The target is a DUF167 domain-containing protein from Diaporthales.

Target sequence: MASHRVLQFVAGAKKKPPTVYLHCHVKPGASKVREGITALTDSTIEICVSAVPKDGESNKAVLAVLSEVLGVPKSDLQITRGAKSRDKVIALAGKAIQDGERECISRLLKRLDDAIGSNNS

Starting minibinder: QSLTEFLREMMEHQAEYYREKYGDEELYRELRRYAERLLREARRRLQENGGEDEDNAQNLNIMFYYFGEFQEFIEEAVRRRQ

Predicted complex (target, then binder):
């Protein structure tokens, strides 16, 4: 199985909370039925959204898809790079990632893989 | 903020964690030295791709590739000390 670097975990220090960084490539303008995670490459989560290709609308849709797929609140997600680009870096922090690096990464990867299986079957 | 500065911050965040966890200043110095090597390489590759630090697929892949290399280096460095 290919190794995925789509999630990069940075563990928490006393003054810096733990953070997971996600690399996403976004395809806007898809139908609502096709919204979701479409693939994982070596380093990129491929996401389709139905929002028009305007930064604010696509950004909201990307966060909504990730929130639902990963089972985390939208408030735990933040776009940290690529707000005006189809390629984005998203930071996940907060209560959703407090269960330790190995367990967190395993859980998030399983959710991403399960979401692809639903869309691609 | 440039992609190399963003990458530097990620690496520093991770190195600080291992510094605090193991209380090992020699490990920390080794991680910082390797991070600087990775940053020089990343900067060079970004320059070869236009040098603008734009948020496009290839540049973000380069950044994440080097962070992944840093993570693997840390895992091996920690393993050697156990």
């Amino acid at each position: 199985m290919a190794s995925h670097r789509v999630l990069q975990f940075v563990a928490g220090a006393k003054k810096k909370p733990p953070t997971v960084y996600l690399h996403c490539h976004v395809k806007p303008g898809a139908s609502k039925v096709r919204e979701g995670i479409t693939a994982l490459t070596d380093s990129t989560i491929e996401i389709c959204v139905s929002a028009v290709p305007k930064d604010g609308e696509s950004n909201k849709a990307v966060l909504a898809v990730l929130s639902e797929v990963l089972g985390v609140p939208k408030s735990d997600l933040q776009i940290t790079r690529g707000a005006k680009s189809r390629d984005k870096v998203i930071a996940l922090a907060g209560k959703a990632i407090q269960d330790g690096e190995r367990e967190c990464i395993s859980r998030l990867l399983k959710r991403l893989d399960d979401a692809i299986g639903s869309n691609n079957s | 903020q440039s992609l190399t500065e963003f990458l530097r911050e990620m690496m520093e965040h991770q190195a600080e964690y291992y510094r605090e966890k193991y209380g090992d200043e020699e490990l920390y110095r080794e991680l910082r030295r390797y991070a600087e090597r990775l940053l020089r390489e990343a900067r060079r590759r970004l320059q070869e791709n236009g040098g603008e630090d734009e948020d496009n697929a290839q540049n973000l892949n380069i950044m994440f590739y080097y962070f992944g290399e840093f993570q693997e280096f840390i895992e091996e460095a920690v393993r050697r000390r156990q």

All structures and outcomes here come from computer predictions, and none has been measured in an experiment.

The first mutant, L60I, is predicted to boost binding over the starting design. Leu60, in the binder's third helix, rests against the target's His23, Asp87, Lys88 and Val89. Isoleucine keeps all of these except Lys88, and elsewhere the binder's His13 gains a hydrogen bond to the backbone of target Lys16. A side chain that branches closer to the backbone may fit this surface better, though the local contacts don't show why. L60I is carried forward as the running best.

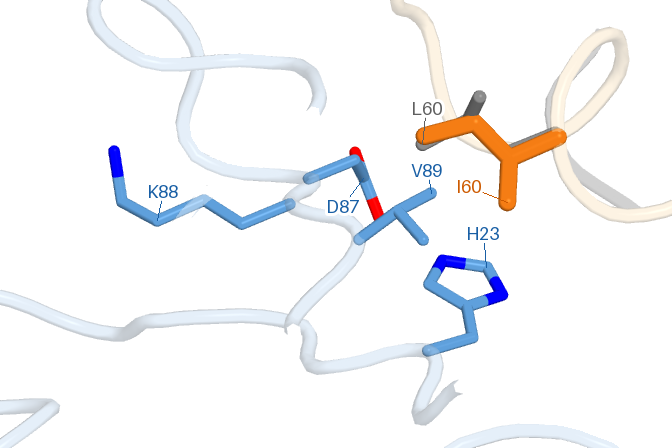
L60I beside target His23, Asp87, Lys88 and Val89, with the old side chain in gray, the new one in orange and target residues in blue. Each close-up shows one of several predicted models, with close polar atoms joined by dashes; the discussion ignores those that don't recur across predictions.

D55E is predicted to diminish binding sharply. Asp55, in a binder loop, forms a salt bridge with target Arg81 and hydrogen bonds with target Gly82 and Ser85. Glutamate keeps all of that, and only the binder's new His13 bond disappears, so the contacts hardly explain a drop this large. Perhaps the extra methylene is hard to accommodate in the same loop geometry. Asp55 stays.

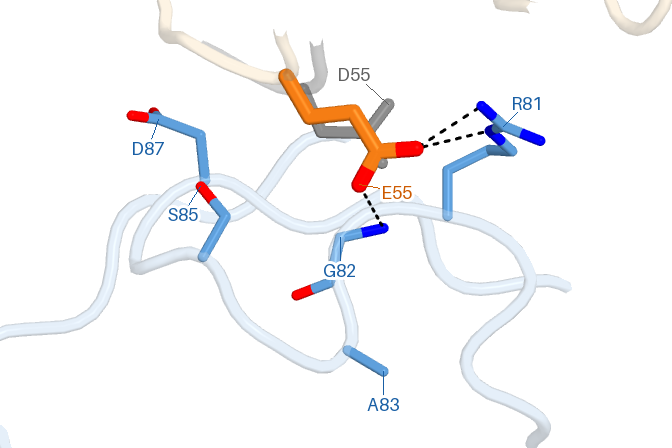
D55E with target Arg81, Gly82, Ser85 and Asp87.

With Y17R, predicted binding is greatly diminished. Tyr17, in the binder's first helix, lies against target Ala11. The mutant cannot be placed reliably on the target, so there are no arginine contacts to interpret. A flexible, charged chain is plausibly a poor substitute for a broad ring over such a small nonpolar residue. The edit is dropped.

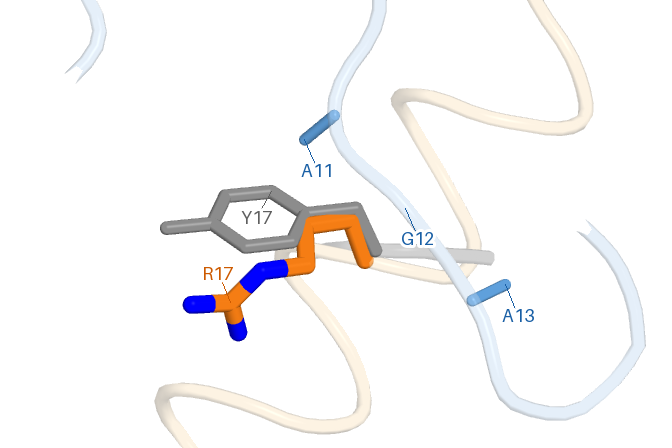
Y17R and the target's Ala11, Gly12 and Ala13.

F6W is expected to diminish binding by a wide margin. Phe6, in the binder's first helix, nestles among target Tyr21, Thr80, Arg81 and Val89, whereas tryptophan reaches only Tyr21. The binder's His13 and Glu20 also lose contacts, while its third helix gains some with target Arg5 and Asp87. This suggests that the larger ring fits poorly and shifts the binder, and Phe6 is kept.

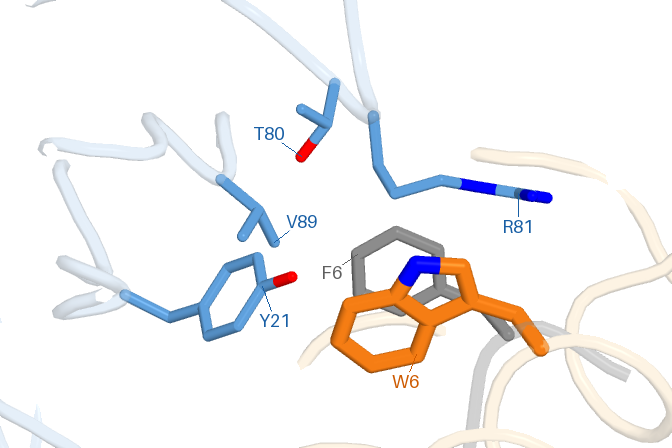
F6W among target Tyr21, Thr80, Arg81 and Val89.

The mutant F64L is predicted to diminish binding. From the binder's third helix, Phe64 spans the target's strand residues Gln8, Tyr21, Leu22, His23 and Val89. Leucine retains only His23. It is still hydrophobic, but it apparently lacks the reach and flat face needed to cover this patch, so the running best is unchanged.

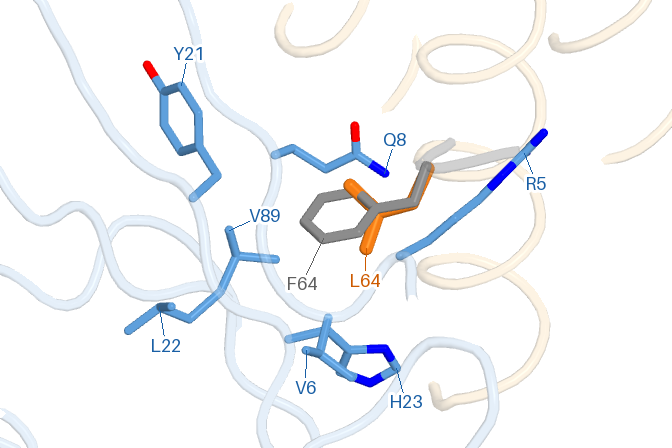
F64L with nearby target residues, including Gln8, Tyr21, Leu22, His23 and Val89.

For L3N, the prediction is a boost in binding. Leu3, at the start of the binder's first helix, leans on target Arg81, and asparagine replaces that contact with a hydrogen bond. An amide oxygen is a natural partner for a guanidinium group, which may account for the gain. Elsewhere, binder Ile60 picks up target Lys88 and the backbone of binder Phe64 bonds to target Gln8, although binder Asp55 sits less snugly against Arg81. The running best becomes L3N/L60I.

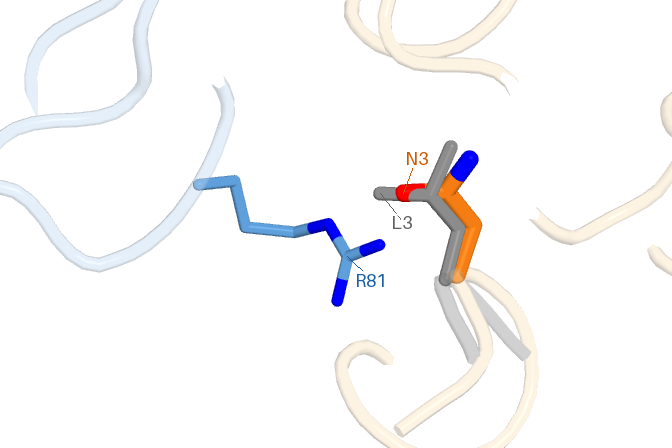
L3N next to target Arg81.

H13T is predicted to boost binding. His13, in the binder's first helix, touches target Val10 and Lys16 and hydrogen bonds to the target backbone at Ala11, Lys16 and Pro17. Threonine gives up that backbone network, but it stays against Val10 and Lys16 and makes its own hydrogen bond to Lys16. Target Val10 also trades contact with binder Gln14 for contact with binder Met10. The smaller residue may let the helix settle more comfortably, a reminder that fewer hydrogen bonds need not mean a poorer fit. The running best is now L3N/H13T/L60I.

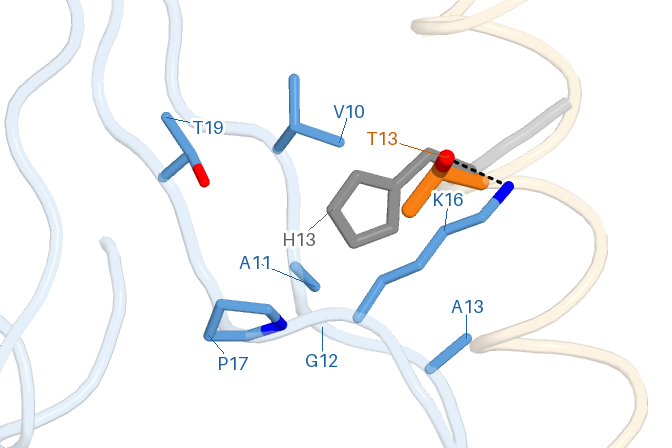
H13T with target residues including Val10, Ala11, Lys16 and Pro17.

Modelled binding diminishes with F6I. In the running best, the binder's Phe6 contacts target Tyr21, Arg81 and Val89, and isoleucine holds on to Arg81 alone. New contacts elsewhere, such as binder Met10 against target Gln8, do not make up the difference. Taken with the tryptophan result, this suggests a site matched to the size and shape of a phenyl ring. Phe6 remains.

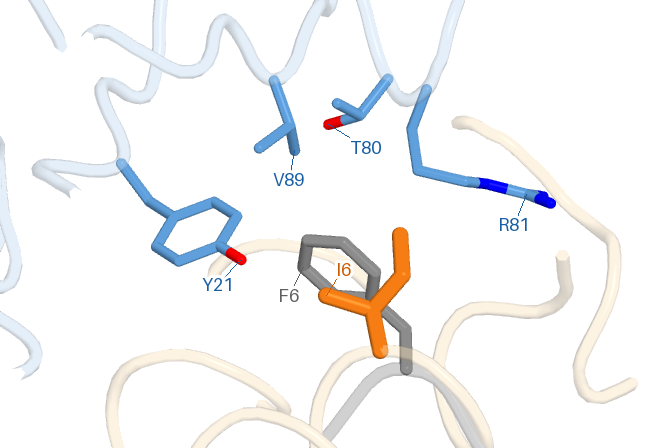
F6I among target Tyr21, Thr80, Arg81 and Val89.

M63D is predicted to diminish binding. Met63, in the binder's third helix, only grazes target Arg81, and aspartate makes no lasting contact with the target. The backbone of binder Ser2 even gains a bond to Arg81, so the interface offers little explanation. Aspartate is a poor helix former and cannot replace methionine's nonpolar bulk, so the cost may lie within the binder's own fold. Met63 is retained.

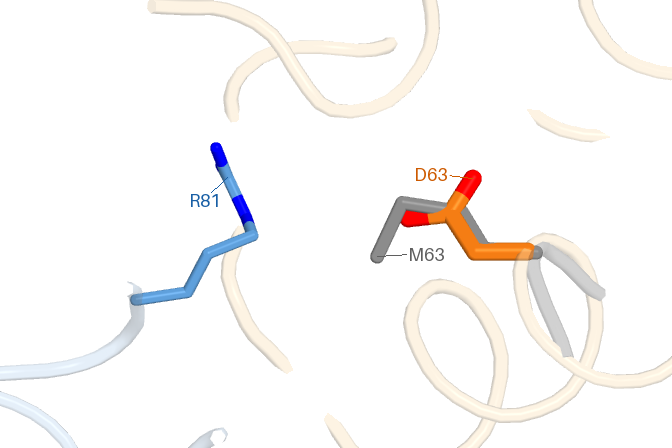
M63D near target Arg81.

Q14R strongly diminishes predicted binding. Gln14, in the binder's first helix, hydrogen bonds to the backbone of target Ala11. Arginine instead forms a salt bridge with target Glu101. Meanwhile, binder Thr13 loses its hold on target Lys16, and binder Gln71 loses its bond to the backbone of target Phe9. The new charge pair seems to come at the expense of the polar contacts that align the binder along this stretch, and the edit is not kept.

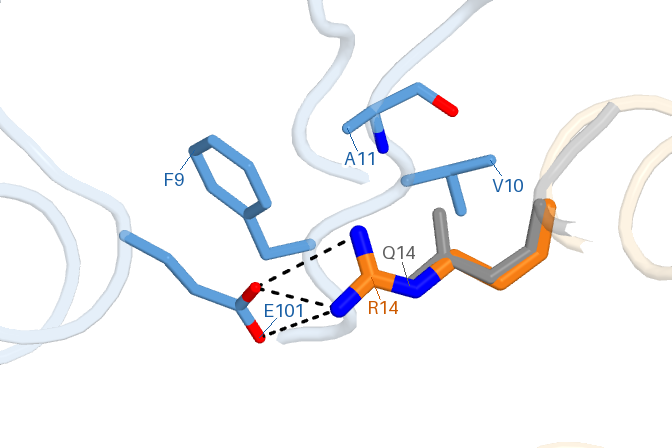
Q14R with target Phe9, Val10, Ala11 and Glu101.

The edit S2K is expected to diminish binding. Ser2, in the binder's N-terminal loop, makes only glancing contact with target Arg81, and the same is true of lysine. The contacts leave the result unexplained, although a positive charge placed near an arginine could be unfavorable. Ser2 stays.

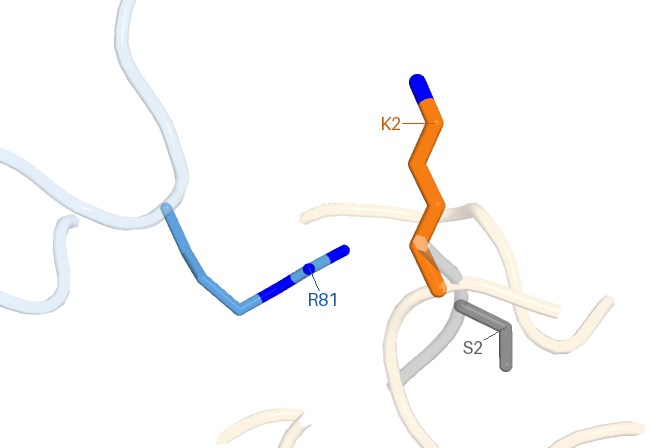
S2K near target Arg81.

M10R is predicted to diminish binding. Met10, in the binder's first helix, lies across target Val10 and Tyr21. Arginine preserves both contacts and adds a hydrogen bond to target Gln8. However, binder Thr13 and Asn61 lose their bonds to target Lys16 and Ser43, respectively, and binder Phe64 parts from target Val6. The longer, charged side chain probably disturbs the wider fit, so the running best keeps methionine.

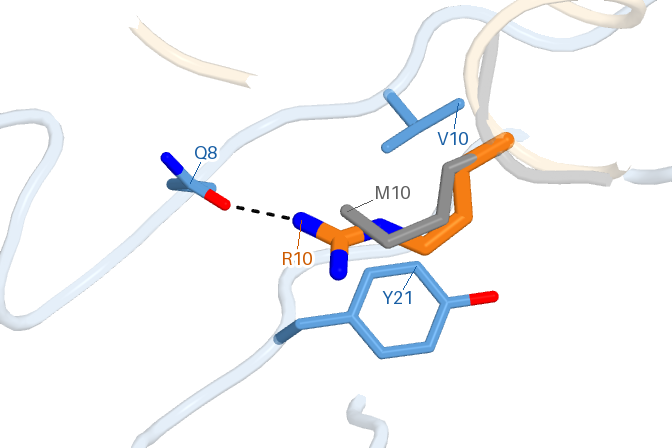
M10R with target Gln8, Val10 and Tyr21.

N61S leaves predicted binding about the same. Asn61, in the binder's third helix, hydrogen bonds to target His23 and Ser43. The shorter serine keeps just the Ser43 bond, while the backbone of binder Ser2 gains a bond to target Arg81. The His23 bond therefore looks either dispensable or easy to offset. With no clear gain, Asn61 is kept.

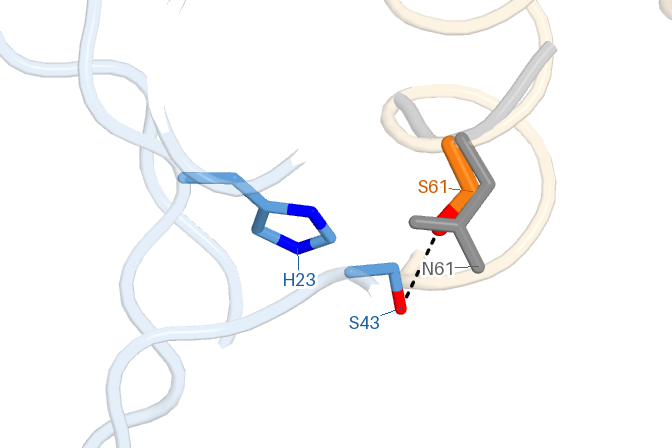
N61S beside target His23 and Ser43.

E16W is predicted to make little difference to binding. Glu16, in the binder's first helix, just brushes target Ala13, while tryptophan lies against both Ala13 and Lys14. In exchange, binder Tyr17 loses touch with target Gly12, and binder Glu20 loses its bond to the Lys14 backbone. The gains and losses may simply cancel, and the edit is not carried forward.

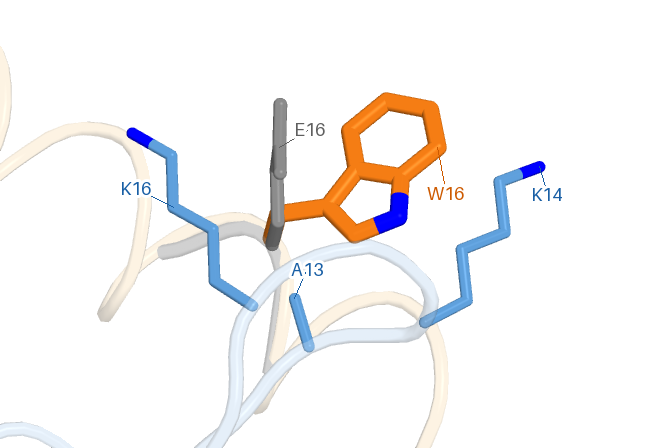
E16W with target Ala13, Lys14 and Lys16.

With E20D, computed binding is essentially unchanged. Glu20, farther along the same binder helix, touches target Ala13 and bonds to the backbone of target Lys14. The shorter aspartate scarcely reaches Lys14, while binder Gln14 regains contact with target Val10. This suggests that Glu20's contacts contribute little or are readily compensated. The running best stays as it is.

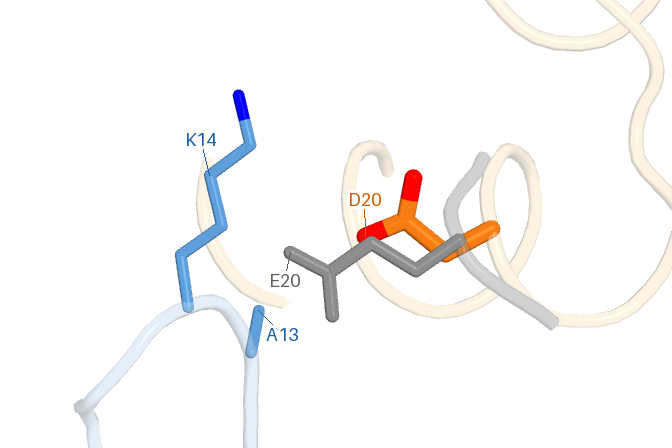
E20D beside target Ala13 and Lys14.

Y17L is predicted to diminish binding severely. The binder's Tyr17 now covers target Ala11 and Gly12, and leucine touches only Ala11. Binder Gln14 regains target Val10, without rescuing the mutant. The visible loss is small for so large an effect, but since arginine also fares badly here, a flat aromatic ring over this loop is probably what matters. Tyr17 is retained.

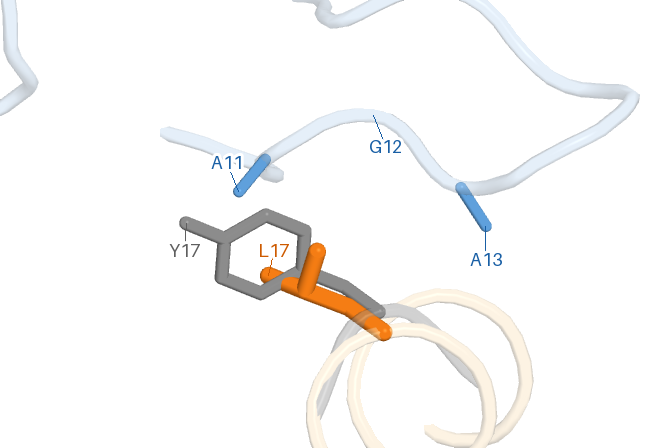
Y17L and the target's Ala11, Gly12 and Ala13.

E54Q has no appreciable effect on predicted binding. Neither glutamate nor glutamine at this binder loop position makes a persistent contact with the target, and the only change elsewhere is that binder Gln14 touches target Val10. The charge here appears unimportant to the interface, and Glu54 stays.

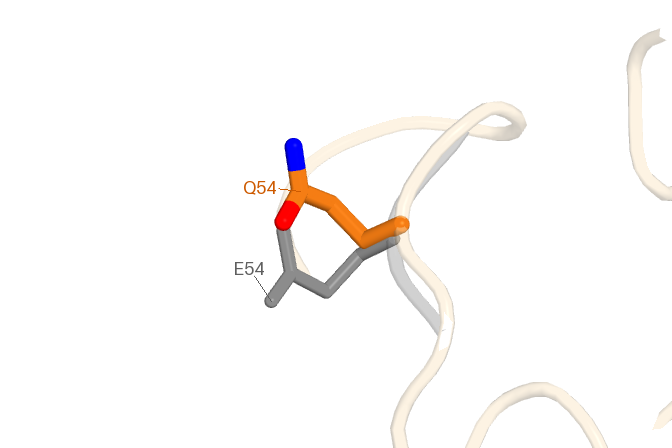
E54Q, with no target residue close enough to be drawn.

The best design overall is L3N/H13T/L60I. Together, these edits are predicted to boost binding greatly over the starting design, and the interface is modelled with confidence.

Final sequence: QSNTEFLREMMETQAEYYREKYGDEELYRELRRYAERLLREARRRLQENGGEDEDNAQNINIMFYYFGEFQEFIEEAVRRRQ

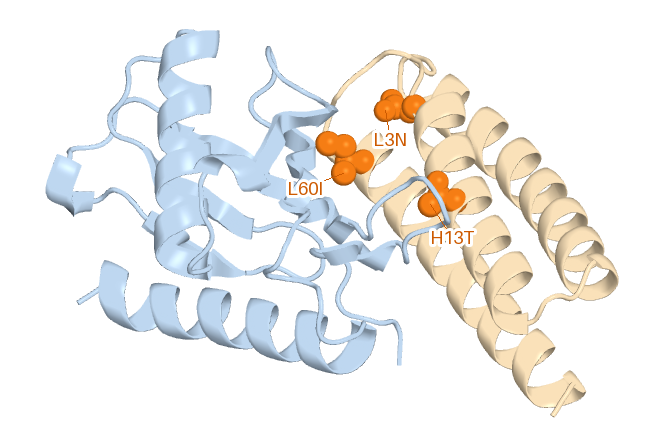
The whole final complex, with the target in pale blue, the binder in pale orange and the side chains changed by L3N/H13T/L60I as orange spheres.

For this target, the predictions favor a binder that covers the strand surface around target Val10, Tyr21, His23 and Val89 with closely fitted nonpolar side chains. On the binder, that means phenylalanine at positions 6 and 64, methionine at 10 and isoleucine at 60. They also favor tyrosine at binder position 17, over the target's Ala11 and Gly12.

Around that center, they favor polar side chains of suitable length. Binder Asn3 and Asp55 engage target Arg81, binder Thr13 bonds to target Lys16, and binder Gln14 bonds to the backbone of target Ala11. Binder positions 16, 20, 54 and 61 each tolerate the one replacement tried, with no clear benefit.

The changes to avoid in the binder, going by the predictions, are enlarging Phe6, replacing the rings at 6, 17 or 64 with aliphatic side chains, lengthening Asp55, and putting aspartate in place of Met63. The positively charged residues tried at binder positions 2, 10, 14 and 17 are all disfavored too, even where they make a new hydrogen bond or salt bridge.